Interviewer: The target is a PTS EIIA type-4 domain-containing protein from Sulfobacillus: MTGILLVSHSKQLAEGLAQLLHGVAGEDLLIETVGGMKTLGVDATMVLEGVDDLTDLGCTTILIFGDLGSAFLAAETARDLMQGSVDIRVVDAPFVEGSLAACMVLSMGSSAEEAITAAEEAYQIRKR

The starting antibody Fv, numbered sequentially along each chain, is: VH: DVQLQESGPGLVKPSQSLSLTCTVTGYSIDSDRPLNWIRQFPGNELEWMGYIDSDGDTYYNPSLKSRISITRDTSKNQFFLQLNPVTTEDTATYYCARTAGILSLFLYWGQGTLVTVSA VL: DIKMTQSPSLMSASPGEKVTMTCSASSSIGSVYWYQQKPRSSPKPWIYLTSNLVSGVPARFSGSGSGTSYSLTISSMEAEDAATYYCQQGSSYPPTFGAGTKLEIK

Predicted structure:
């Protein structure tokens, strides 16, 4: 099973995105969030907590999306600490448009690789 | 690994206060998941009692709101239940539990502690 | 509060039988969660978002339903499946649980 982990400096931003993704791509998608509550920010420990929750929920592949570059660094650090024990993919994609593209592909039953490709291609799509 | 463990007196007299501690290991209670108390009555009915969130804000079951208090000590990685006053109807096994992230699923549970309210 | 009603309260099944238990909500909800509890143990998360199995749950378990009507199914009963099963809603506060279905092995 493929899960989505939304990593944000703001937990409220990640939760708002999760609500959007469930509303558009399906309520049965497994999406989790990590992010700062009292103090903004995110670190590798928080990412590992989200990875552990998704693994306990039955995920074998986890796609991670980050809101800013330091969220990507935290996610990459968490992936490296796991040493390949879980298939973790830190996806270089826009936070909103990329995660939406990935979720749409997953909801159709396509592979994690196809979801990653769709998410990465979101950088090429302009709103105007 | 996330582990929760309840502790406190197993016997409390009616009209007194029930006080329980949940000790958390493998997870910082300052992190972004809410921390809950749930009880199970002798007839096996489960009741959610309330939670404390990562900001220290509390949310209680309306059935208990005048009697319940949930607090925490982040330096000890513990959170607490106080129920005051108690009656024999508060006899139950008390669990602390943590939800998954955005899911309302109670993913991690303590082992539970039986509290008997008896004269 | 949303009341969760489980049926039956007690049932028995022989090894290999298909088991179905139900959970109904007093008003429409988006999904249910299921827990398995054995004597002297805490509830264990079992099924989330109606149909997804928690890690380690045997594939013979499945969940389904929508609105006010939900079910848990065991395709082929095994002795280790004897337990009490609870449904729970989290769509409205307070979260509420069903009274449980106790499943025994014949």
């Amino acid at each position: 099973m493929t899960g989505i982990l939304l990593v944000s400096h703001s937990k409220q931003l990640a939760e708002g995105l999760a609500q959007l993704l469930h509303g558009v791509a399906g309520e049965d998608l497994l999406i989790e969030t990590v992010g700062g509550m009292k103090t903004l920010g995110v670190d590798a420990t928080m990412v590992l907590e989200g990875v552990d929750d998704l693994t306990d929920l039955g995920c074998t592949t986890i796609l991670i999306f980050g809101d800013l570059g330091s969220a990507f660094l935290a996610a990459e650090t968490a992936r490296d600490l796991m040493q390949g024990s879980v298939d973790i993919r830190v996806v270089d994609a826009p936070f909103v448009e990329g995660s939406l593209a990935a979720c749409m592909v997953l909801s159709m039953g396509s592979s994690a690789e196809e979801a990653i490709t769709a998410a990465e291609e979101a950088y090429q799509i302009r709103k105007r | 690994d996330v582990q929760l463990q309840e502790s406190g007196p197993g016997l409390v007299k009616p009209s007194q206060s029930l006080s329980l501690t949940c000790t958390v290991t493998g997870y910082s209670i300052d992190s972004d998941r809410p921390l809950n108390w749930i009880r199970q009555f002798p007839g096996n009915e489960l009741e959610w009692m309330g939670y404390i969130d990562s900001d220290g804000d509390t949310y209680y079951n309306p059935s208990l709101k005048s009697r319940i208090s949930i607090t925490r000590d982040t330096s000890k990685n513990q959170f607490f239940l106080q129920l005051n006053p108690v009656t024999t109807e508060d006899t139950a096994t008390y669990y602390c539990a943590r939800t998954a992230g955005i899911l309302s699923l109670f993913l991690y549970w303590g082992q539970g502690t039986l509290v008997t309210v008896s004269a | 509060d949303i009341k969760m009603t489980q049926s039956p309260s007690l049932m028995s099944a022989s090894p290999g039988e298909k088991v179905t238990m139900t959970c109904s909500a007093s008003s429409s909800i988006g999904s249910v969660y299921w827990y398995q509890q054995k004597p002297r143990s805490s509830p264990k998360p079992w099924i989330y978002l109606t149909s997804n199995l928690v890690s380690g749950v045997p594939a013979r378990f499945s969940g389904s339903g929508s609105g006010t009507s939900y079910s848990l199914t065991i395709s082929s009963m095994e002795a280790e499946d004897a337990a009490t099963y609870y449904c729970q809603q989290g769509s409205s506060y307070p979260p509420t649980f069903g009274a449980g279905t106790k499943l025994e092995i014949k």

Designer: Every structure and every effect on binding here is a computational prediction, not a measurement.

Interviewer: The first step is VH L105W, in CDR-H3, where the leucine only grazes target L57. In the model, does this tighten or loosen the complex?

Designer: It loosens the modelled complex greatly, and no reliable binding arrangement emerges. Tryptophan may be too bulky here, though that faint contact explains little.

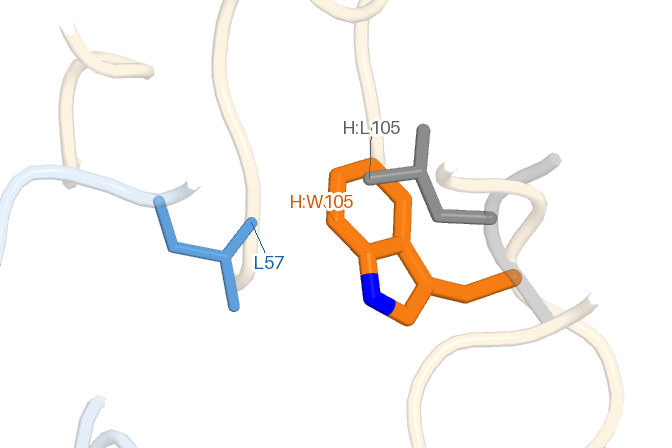
VH L105W near target L57, with the old side chain gray, the new one orange and target residues blue. Throughout, dashed lines are the polar contacts of just the one model drawn; some don't hold up in repeat predictions, and the text doesn't count them.

Interviewer: VH D32, in CDR-H1, packs against target K11, forms a salt bridge and a backbone hydrogen bond with it, and bonds to the backbone of target G35. It also lies near the like-charged target E49. How does D32G compare with the parent, the best design so far?

Designer: It is predicted to bind far more weakly, with no dependable placement. Losing the carboxylate and loosening the loop probably outweigh any relief from repulsion.

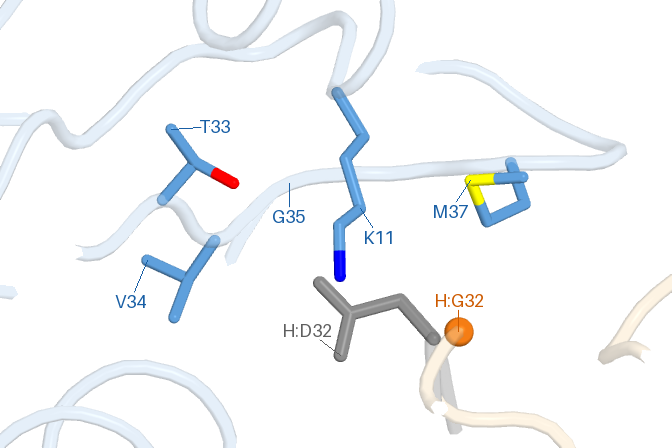
VH D32G with target K11, T33, V34, G35 and M37.

Interviewer: VH D55, in CDR-H2, rests against target K38. Does D55Q bring stronger binding?

Designer: No, predicted binding weakens. Glutamine packs on target M37 and K38 and makes a backbone hydrogen bond with K38, while VH D32 also reaches M37. Those gains may not repay the loss of a negative charge beside a lysine.

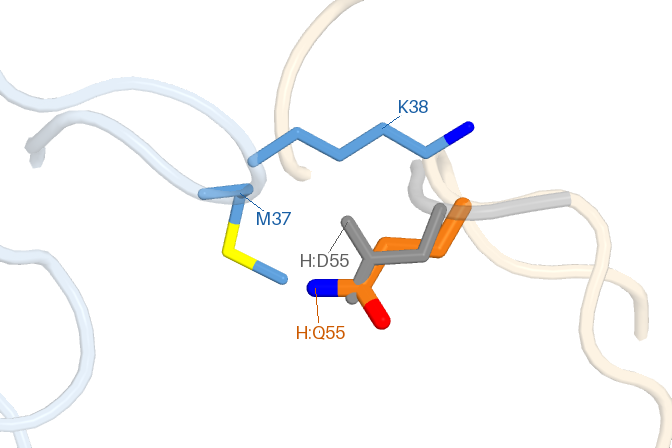
VH D55Q with target M37 and K38.

Interviewer: VH S28, in CDR-H1, just brushes target E49. Is it correct that S28N outperforms the parent?

Designer: No, the predictions are about on par. Asparagine makes the same marginal contact. An unfavorable pairing of VH R72 with target K38 disappears, without evident benefit.

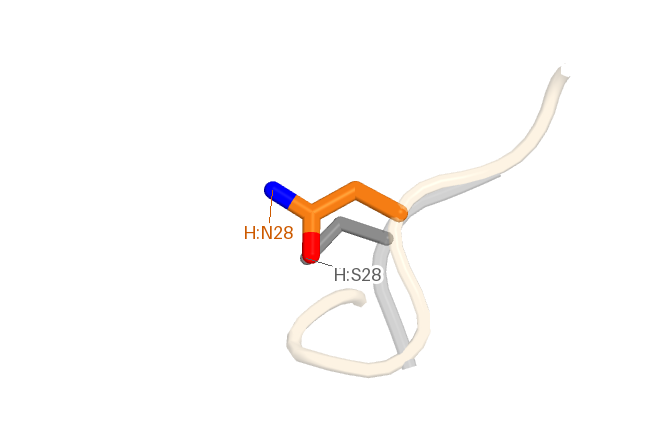
VH S28N, with no target residue close enough to be drawn.

Interviewer: And with VH S28L at that same serine, is binding preserved, improved or reduced?

Designer: Roughly preserved, in the model. Leucine also skims target E49, and VH R72 again parts from target K38. Polar and greasy side chains fare alike, suggesting this position contributes little.

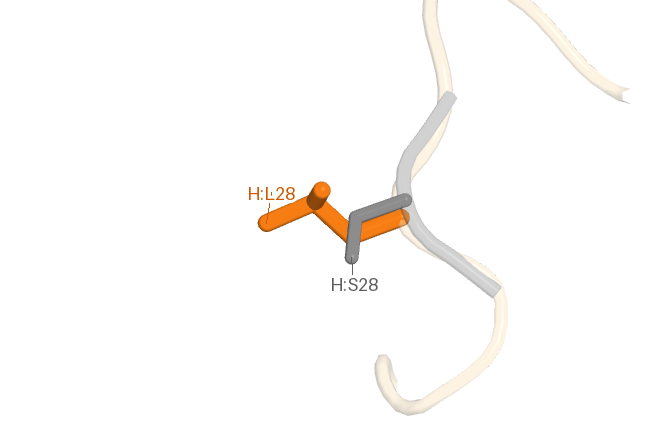
VH S28L, with no target residue near enough to appear.

Interviewer: Back at VH D55, which leans on target K38, does D55Y tighten or loosen the complex?

Designer: It loosens the predicted complex. Tyrosine packs on target M37 and bonds to its backbone, and VH D32 meets M37 too, but VH I102 loses its backbone hydrogen bond with target E32. Both replacements at 55 are larger and neutral, so aspartate's charge or compactness may matter.

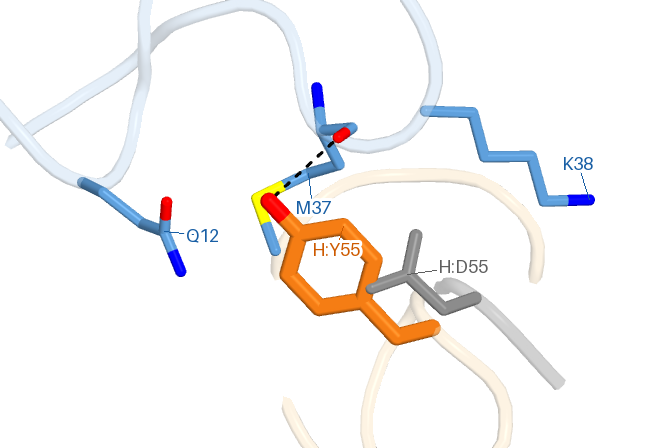
VH D55Y with target Q12, M37 and K38.

Interviewer: VH L107, in CDR-H3, lies against target D53 and D56 on a helix. How does L107H bind relative to the parent?

Designer: Much more weakly, by prediction, and the model cannot settle on a complex. Although the neighbors are acidic, leucine's shape and nonpolar surface seem to suit this spot better than a flat, polar ring.

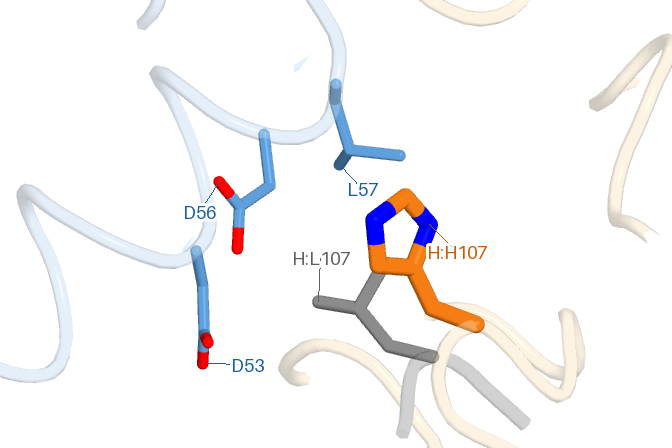
VH L107H with target D53, D56 and L57.

Interviewer: VH S54, in CDR-H2, packs against target M37. Does S54D strengthen binding?

Designer: No, it is expected to weaken. Aspartate keeps that contact, so the contacts alone give no explanation. A charge against methionine, next to the acidic VH D55, may be costly.

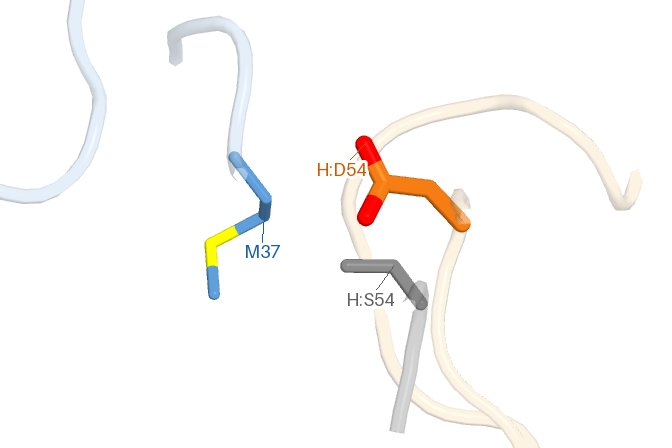
VH S54D with target M37.

Interviewer: VH R33, in CDR-H1, forms salt bridges with target E32 and D53 and bonds to the backbone of target T33, though it sits near the positive target K11. Would R33H outperform the parent?

Designer: No, it badly underperforms in the prediction, leaving no trustworthy pose. Histidine is shorter and mostly neutral, so it probably cannot link the target's strand and helix as arginine does.

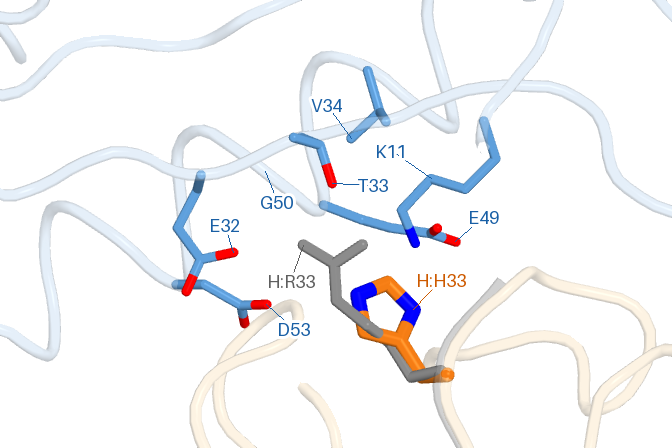
VH R33H, laid onto the earlier design's pose, with target K11, E32, T33, V34, E49, G50 and D53.

Interviewer: VH A100, in CDR-H3, makes only glancing contact with target E32 and D53. Is binding preserved, improved or reduced after A100T?

Designer: Improved, according to the model, and this variant becomes the parent. Threonine hydrogen-bonds to target E32. Its hydroxyl likely gives the carboxylate a partner that alanine's methyl cannot, with little added bulk.

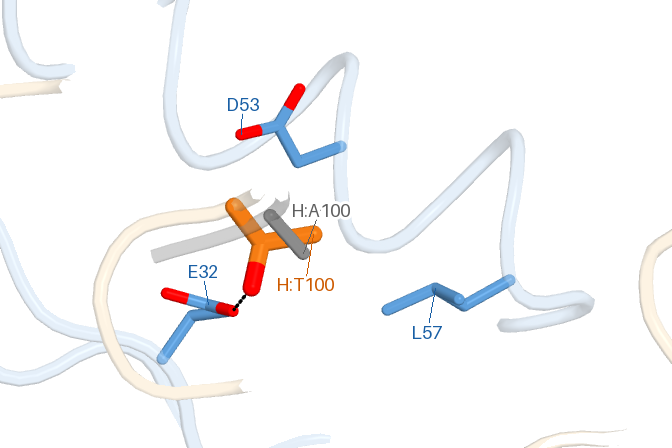
VH A100T with target E32, D53 and L57.

Interviewer: Next door, VH G101 hydrogen-bonds through its backbone to target E32. Does G101E tighten or loosen the complex?

Designer: It loosens the computed complex severely, and no convincing arrangement remains. Glutamate would bring negative charge close to target E32, and the loop may also need glycine's small size or backbone freedom.

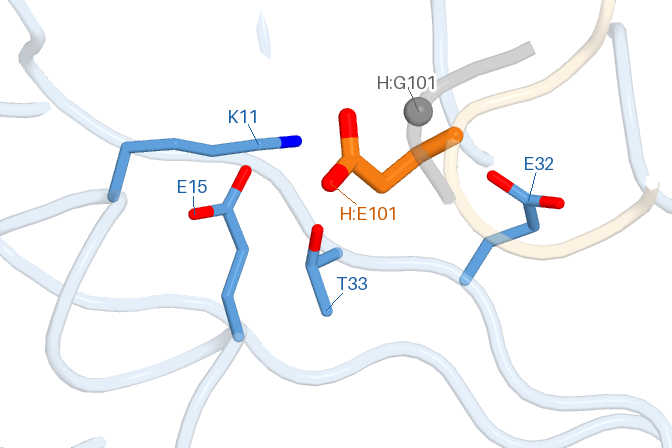
VH G101E with target K11, E15, E32 and T33.

Interviewer: VL Y48, a framework residue, packs on target L30 and L57 and bonds to the L57 backbone. How does Y48W compare with the parent?

Designer: Its predicted binding is weaker. Tryptophan keeps those interactions and reaches target M1, but VH L103 loses its packing on target L57. The larger ring may disturb the fit between VH and that leucine.

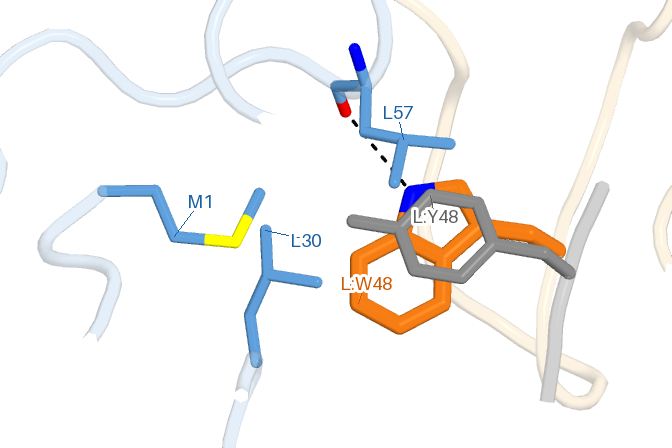
VL Y48W with target M1, L30 and L57.

Interviewer: VH R98, in CDR-H3, has a salt bridge to target D53. Does R98Q yield stronger binding?

Designer: No, modelled binding falls sharply, and the antibody finds no credible position. Glutamine can hydrogen-bond but lacks the positive charge that this acidic helix appears to need.

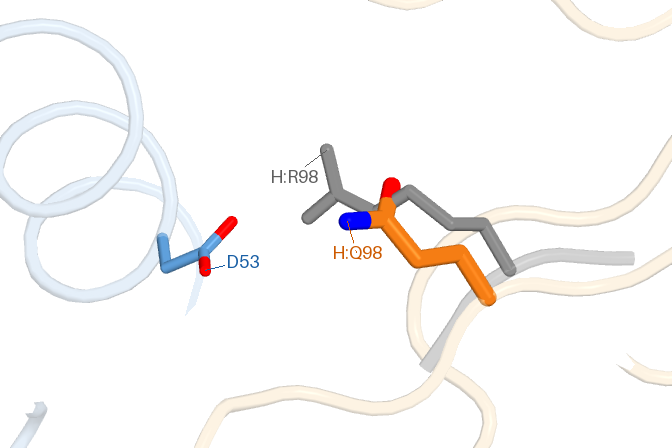
VH R98Q with target D53.

Interviewer: VH I102, in CDR-H3, lies along target I31, E32 and T33, with a backbone hydrogen bond to E32. Is it fair to say I102T outperforms the parent?

Designer: Yes, it does in the prediction, and it joins A100T in the new parent. Threonine retains the backbone bond and the packing on target E32 and T33, while adding hydrogen bonds to E32 and the backbone of target I31. It is branched like isoleucine, but its hydroxyl probably suits this strand's polar groups better.

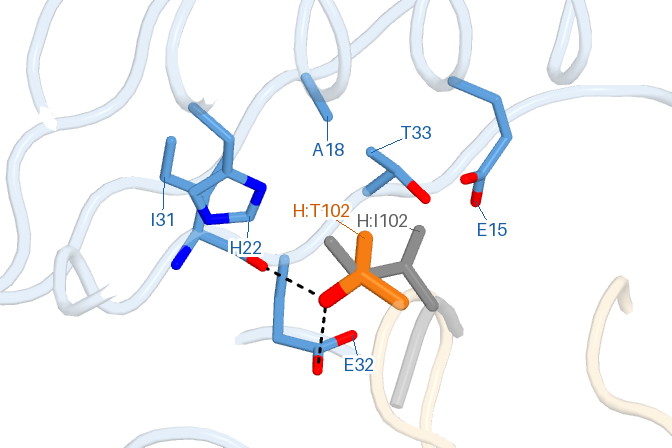
VH I102T with target E15, A18, H22, I31, E32 and T33.

Interviewer: VH L35, in CDR-H1, has no consistent contact with the target. Does L35Y preserve, improve or reduce binding?

Designer: It improves predicted binding and is carried forward. Tyrosine itself only grazes target E49, but VH Y27 gains packing on target T45 and a hydrogen bond to the backbone of target L48. VH D1 also comes near the like-charged target D52. The benefit is plausibly indirect, through repositioning CDR-H1.

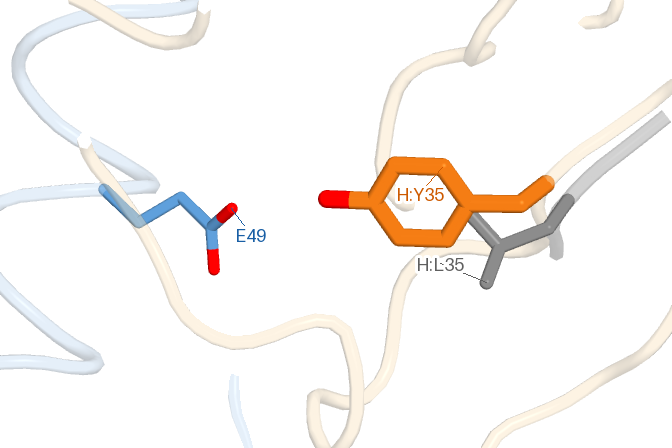
VH L35Y with target E49.

Interviewer: Which design is best overall?

Designer: The one combining VH A100T, I102T and L35Y, with VL unchanged. It is predicted to bind far better than the start, with a confidently modelled interface: VH: DVQLQESGPGLVKPSQSLSLTCTVTGYSIDSDRPYNWIRQFPGNELEWMGYIDSDGDTYYNPSLKSRISITRDTSKNQFFLQLNPVTTEDTATYYCARTTGTLSLFLYWGQGTLVTVSA VL: DIKMTQSPSLMSASPGEKVTMTCSASSSIGSVYWYQQKPRSSPKPWIYLTSNLVSGVPARFSGSGSGTSYSLTISSMEAEDAATYYCQQGSSYPPTFGAGTKLEIK

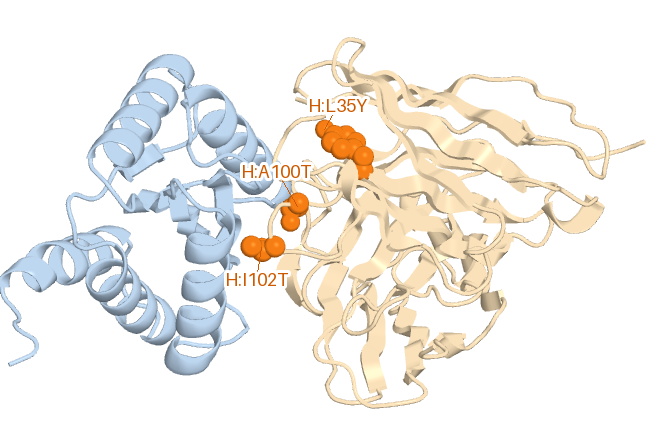
The whole final complex, with the target pale blue, the binder pale orange and side chains that differ from the start as orange spheres.

Interviewer: What does this target want from a binder?

Designer: The predictions favor positive charge facing its acidic residues: VH R33 pairs with target E32 and D53, and VH R98 with target E49 and D53. VH D32 supplies the opposite charge for target K11. Along the strand around target E32, they favor small hydrogen-bonding side chains, with threonines at VH 100 and 102 flanking glycine 101.

Around target L57, they favor keeping the fit of VH L107 and VL Y48. Tyrosine at VH 35 seems to help VH Y27 meet the helix, while VH 28 tolerates both replacements tried.

They argue against removing the paired charges, putting an acid at VH 54 or 101, swapping VH D55 for a larger neutral residue, or placing tryptophan at VH 105 or VL 48. Extra contacts alone do not ensure better predicted binding, especially when an existing interaction is lost.